Antibody Fv variants against a MoaD/ThiS family protein

The site on this MoaD/ThiS family protein from Chloroflexota posed a problem of mixed charge: acidic and basic side chains lay close together across helices and loops. Covering such groups strips away their water, a cost that a binder must repay through polar partners and close packing.

Target sequence: MSATIRPFGMLREYLRGEKEARVEGGQTVRQALASLGIPPEVVALVLVNDQPQEKDYVLQEGDVVKILAVIGGG

Starting Fv: VH: QVQLVQSGAEVKKPGASVKVSCKASGYTLTGPYTEWVRQAPRQGLEWMGEINTVNGEIRLNQKFKDRVTMTRDTSTSTVYMELSSLRSEDTAVYYCARFDHPEAREYWGQGTLVTVSS VL: DIVMTQTPLSLSVTPGQPASISCRSSQSLLDDDGDSFLYWYLHKPGQPPQLLIYEVSNRASGVPDRFSGSGSGTDFTLKISRVEAEDVGVYYCMQLRDGSATFGGGTKVEIK

All structures and binding effects here were predicted rather than measured, and may be mistaken. Binder residues carry a VH or VL label and are numbered sequentially along each chain, not by an antibody scheme. Each candidate was made from and compared with the incumbent, the best design so far.

1. VL Y39A was predicted to bind worse than the starting design. The CDR-L1 tyrosine had hydrogen-bonded to target E13, which alanine's side chain cannot do. The candidate had no reliable pose, so blaming that lost bond remained an inference.

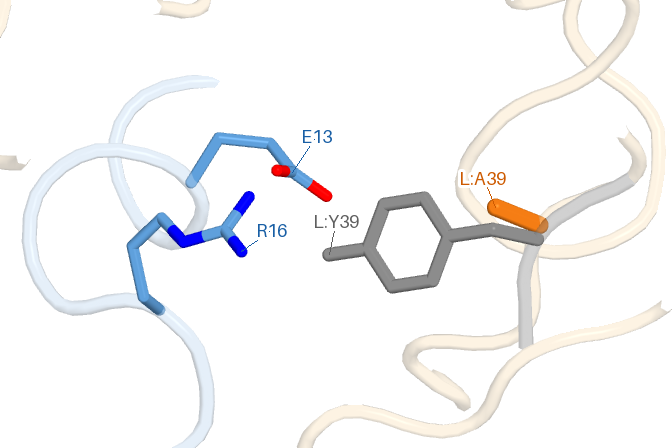
VL Y39A overlaid on the earlier pose, with the old side chain gray, the new one orange, and target E13 and R16 blue. These views use one predicted model apiece and draw its polar contacts as dashes; only those that persist from model to model count as bonds in the text.

2. VL D33N was also predicted to bind worse. In CDR-L1, the aspartate had formed a salt bridge with target R12. Asparagine has a similar shape but is neutral, suggesting that the charge mattered, although its placement was uncertain.

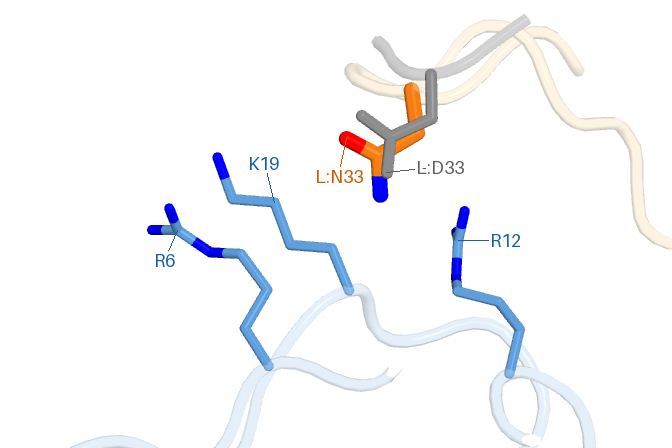
VL D33N with target R6, R12 and K19.

3. With VH R59K + VL L96A, predicted binding was worse. The CDR-H2 arginine had paired with target E18 while sitting near the like-charged target R16, against which the CDR-L3 leucine rested. Either shortening could have cost contact, but no dependable pose emerged and the swaps were not tested separately.

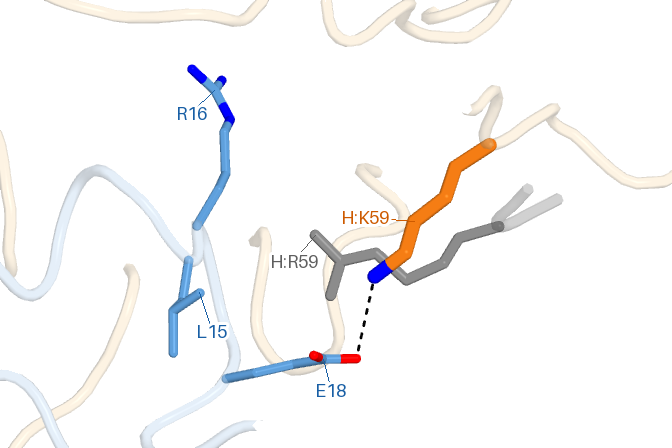
VH R59K with target L15, R16 and E18.

4. VH N55D + VL Y39S was predicted to bind worse. The CDR-H2 asparagine had only grazed target S35, whereas the tyrosine had bonded to target E13. Serine was probably too short to replace it, consistent with candidate 1, though the pose was unresolved and the added charge may also have hurt.

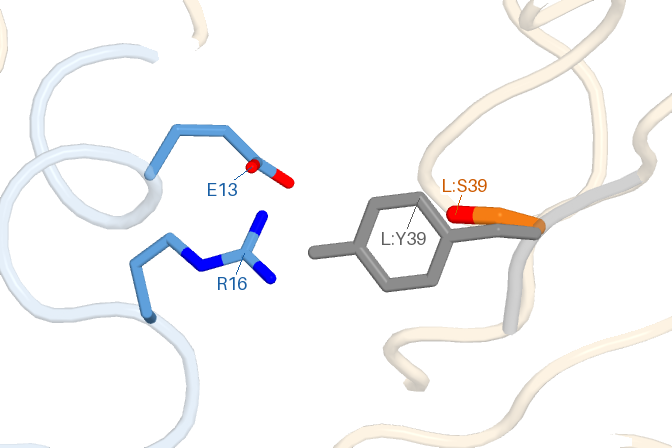
VL Y39S overlaid on the earlier pose, with target E13 and R16.

5. The VH P32L candidate was predicted to bind worse. Proline in CDR-H1 had lain against target G37. Its compact, rigid ring may have suited a close approach to glycine better than leucine, which could not be placed with confidence.

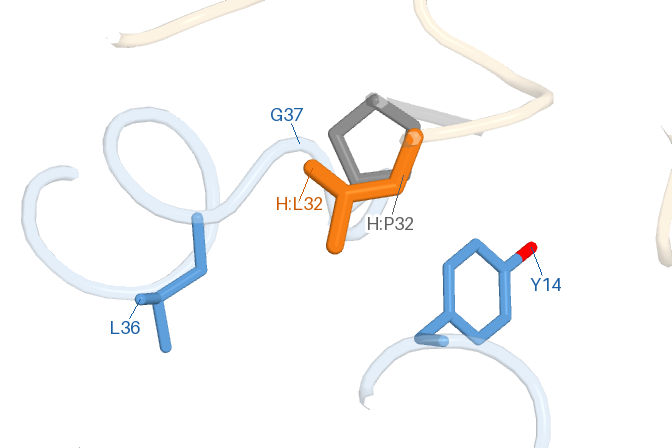
VH P32L with target Y14, L36 and G37.

6. For VL D33Q + VL L96S, the prediction was again worse binding. The swaps removed the charge facing target R12 and the hydrophobic side chain touching target R16. Without a trustworthy pose or either swap alone, the loss could not be apportioned.

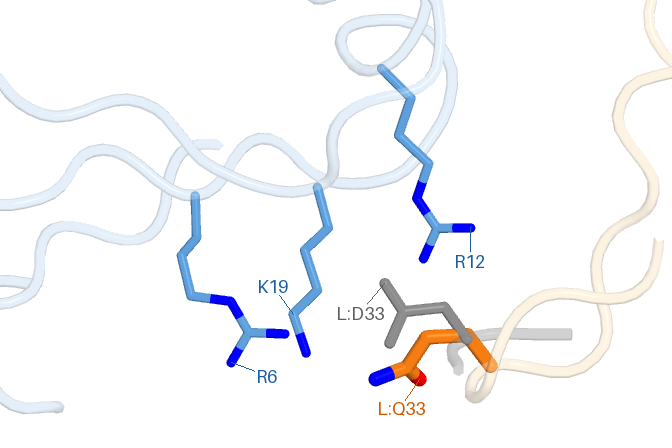
VL D33Q overlaid on the earlier pose, with target R6, R12 and K19.

7. VL D35E + VL F37N was predicted to bind worse, leaving the start as incumbent. Within CDR-L1, the aspartate had paired with target R12, and the phenylalanine had covered target R12, E13 and G17. Losing that broad ring was a plausible cause, but the longer acid could have contributed, and the new geometry was uncertain.

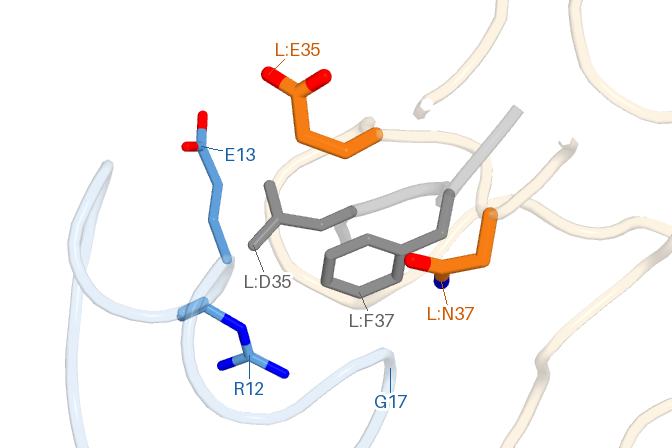
VL D35E + VL F37N with target R12, E13 and G17.

8. VL D35M was predicted to bind far better and became the incumbent. A salt bridge to target R12 gave way to packing against target G9 and R12, while VH R59 gained a hydrogen bond to the backbone of target L15. With VL D33 available to balance the arginine's charge, a flexible nonpolar side chain may have been more useful here than another acid.

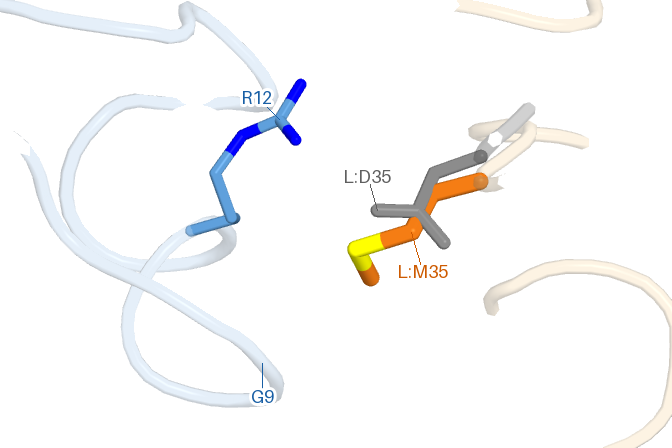
VL D35M with target G9 and R12.

9. VH N55F was predicted to bind far worse than the new incumbent. The asparagine had only brushed target S35 and L36, so lost contacts hardly explained the result. A bulky ring may have crowded this edge or distorted CDR-H2, but no reliable pose was available to confirm it.

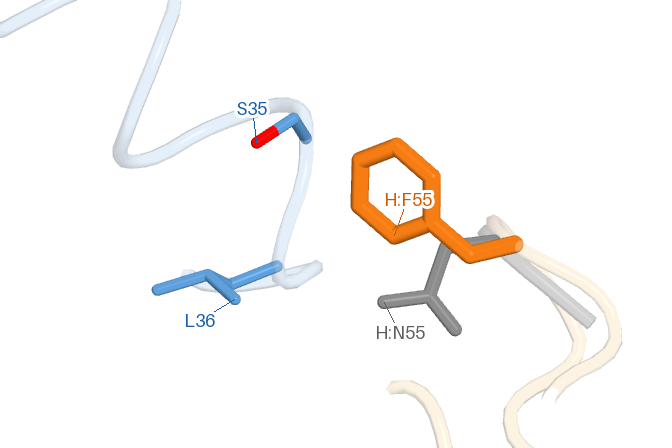
VH N55F overlaid on the earlier pose, with target S35 and L36.

10. VL D32Y left predicted binding about the same and was not kept. This CDR-L1 position traded a salt bridge with target K19 for packing against target F8 and K19. VL D31 picked up a bridge to that lysine and contact with target R12, and VL D33 hydrogen-bonded to the backbone of target G9. The gains and the loss apparently balanced.

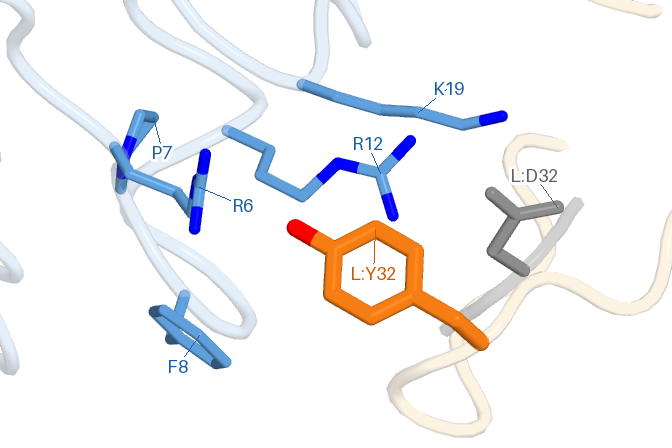
VL D32Y with target R6, P7, F8, R12 and K19.

11. VH N55S was predicted to bind about as well as the incumbent, which stayed. Serine kept a glancing contact with target S35, though not with target L36. Together with candidate 9, this suggested a peripheral position that accepted a small polar residue more readily than a large aromatic one.

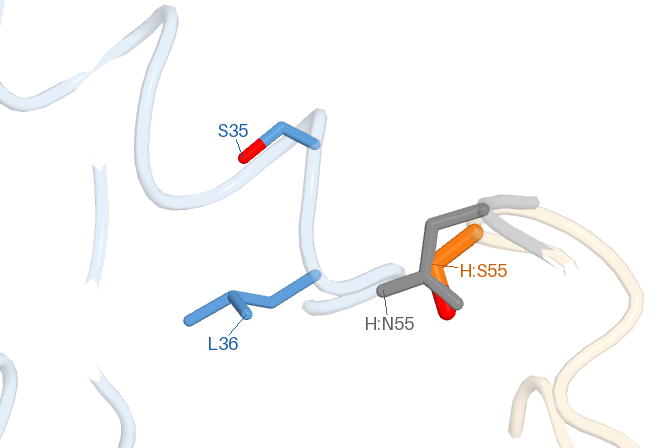
VH N55S with target S35 and L36.

12. With VH V54T, the Fv was predicted to bind worse. The CDR-H2 valine had touched target S35 and G37, but threonine lost the glycine contact. A hydroxyl in place of a methyl probably suited this patch less well, and new packing between VH E35 and target R16 did not make up for it.

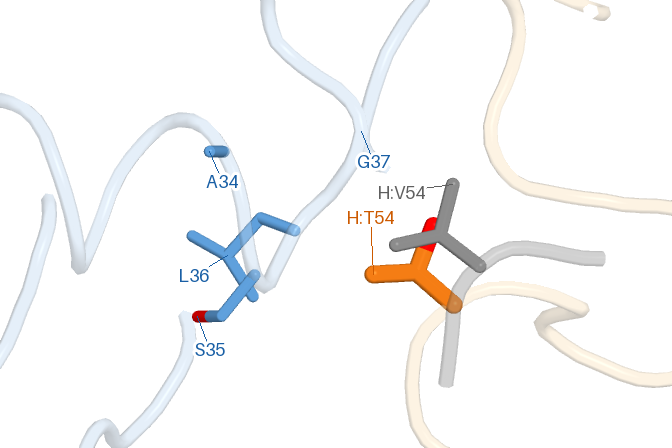
VH V54T with target A34, S35, L36 and G37.

13. VH Y33W was predicted to bind better and was carried forward alongside VL D35M. The CDR-H1 tryptophan preserved packing against target R16 and added a hydrogen bond to the backbone of target Y14. VH E35 also gained contact with target R16. The indole likely helped by combining a broad face for the arginine with an NH for a backbone carbonyl.

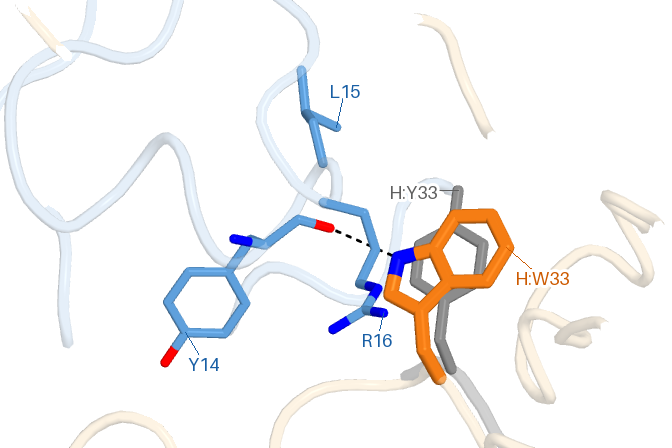
VH Y33W with target Y14, L15 and R16.

14. Predicted binding was essentially unchanged by VL D98N, so the incumbent stood. The CDR-L3 aspartate had sat near the similarly charged target E18, which asparagine only skimmed. Any repulsion relieved was probably small, perhaps because water screened it.

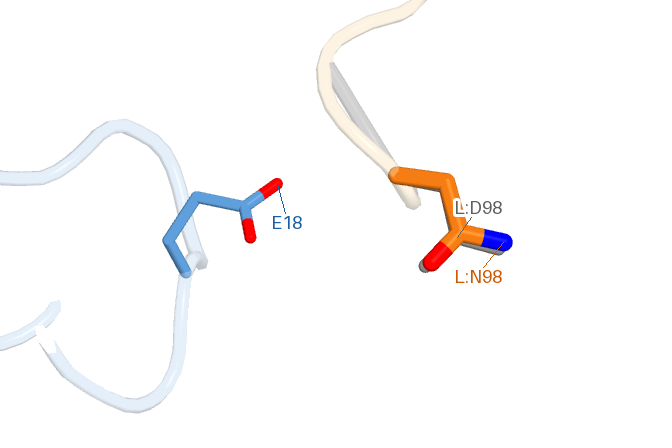
VL D98N with target E18.

15. VH E35L + VH H101P was predicted to bind better and became the incumbent. In CDR-H1, leucine gave up a salt bridge to target R16 but still lay against it. In CDR-H3, proline retained histidine's packing against target E13 and Y14, while VH F99 and VL Y39 gained packing against target E13. Burying less charge or stiffening the loop could have helped, but neither swap was isolated.

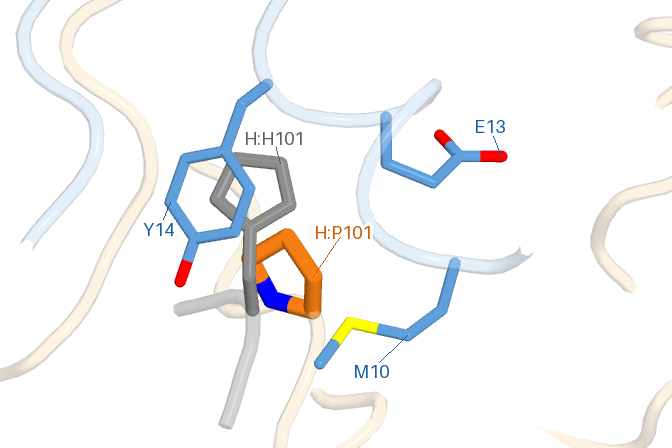
VH H101P with target M10, E13 and Y14.

The best design overall was candidate 15, carrying VH Y33W + VH E35L + VH H101P + VL D35M. It was predicted to bind far better than the start, with a confidently modelled interface.

Final Fv: VH: QVQLVQSGAEVKKPGASVKVSCKASGYTLTGPWTLWVRQAPRQGLEWMGEINTVNGEIRLNQKFKDRVTMTRDTSTSTVYMELSSLRSEDTAVYYCARFDPPEAREYWGQGTLVTVSS VL: DIVMTQTPLSLSVTPGQPASISCRSSQSLLDDDGMSFLYWYLHKPGQPPQLLIYEVSNRASGVPDRFSGSGSGTDFTLKISRVEAEDVGVYYCMQLRDGSATFGGGTKVEIK

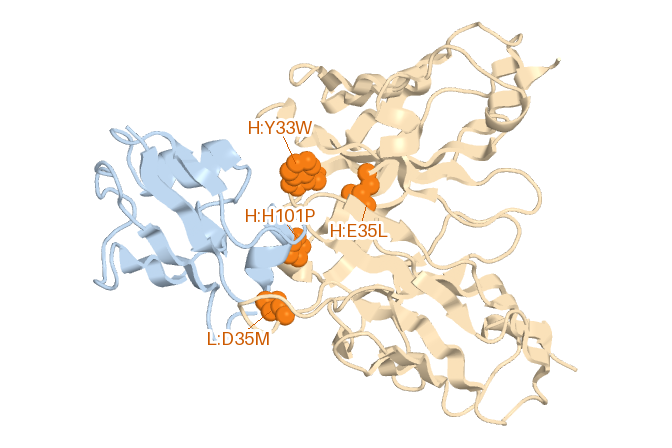
The final complex, with the target pale blue, the binder pale orange and side chains that differ from the start as orange spheres.

Against this target, the predictions favored giving charged side chains both a polar partner and nonpolar cover. Target R16 paired with the acid VH E50 amid the aromatic VH W33 and the aliphatic VH L35 and VL L96. Target R12 paired with VL D31 and D33 while VL M35 and F37 lay against it. Target E13 took a hydrogen bond from VL Y39 and packing from VH F99 and P101, although VH P101 and L35 were supported only as a pair. Beside target G37, the compact, nonpolar VH P32 and V54 were preferred.

The predictions argued against neutralizing VL D33, shrinking VL Y39, putting bulky hydrophobic residues at VH P32 or N55, or making VH V54 polar. Trimming VL F37 or L96 also looked unfavorable, though only in combined swaps. VL D32 and D98 each tolerated the uncharged replacement tried, with no predicted gain.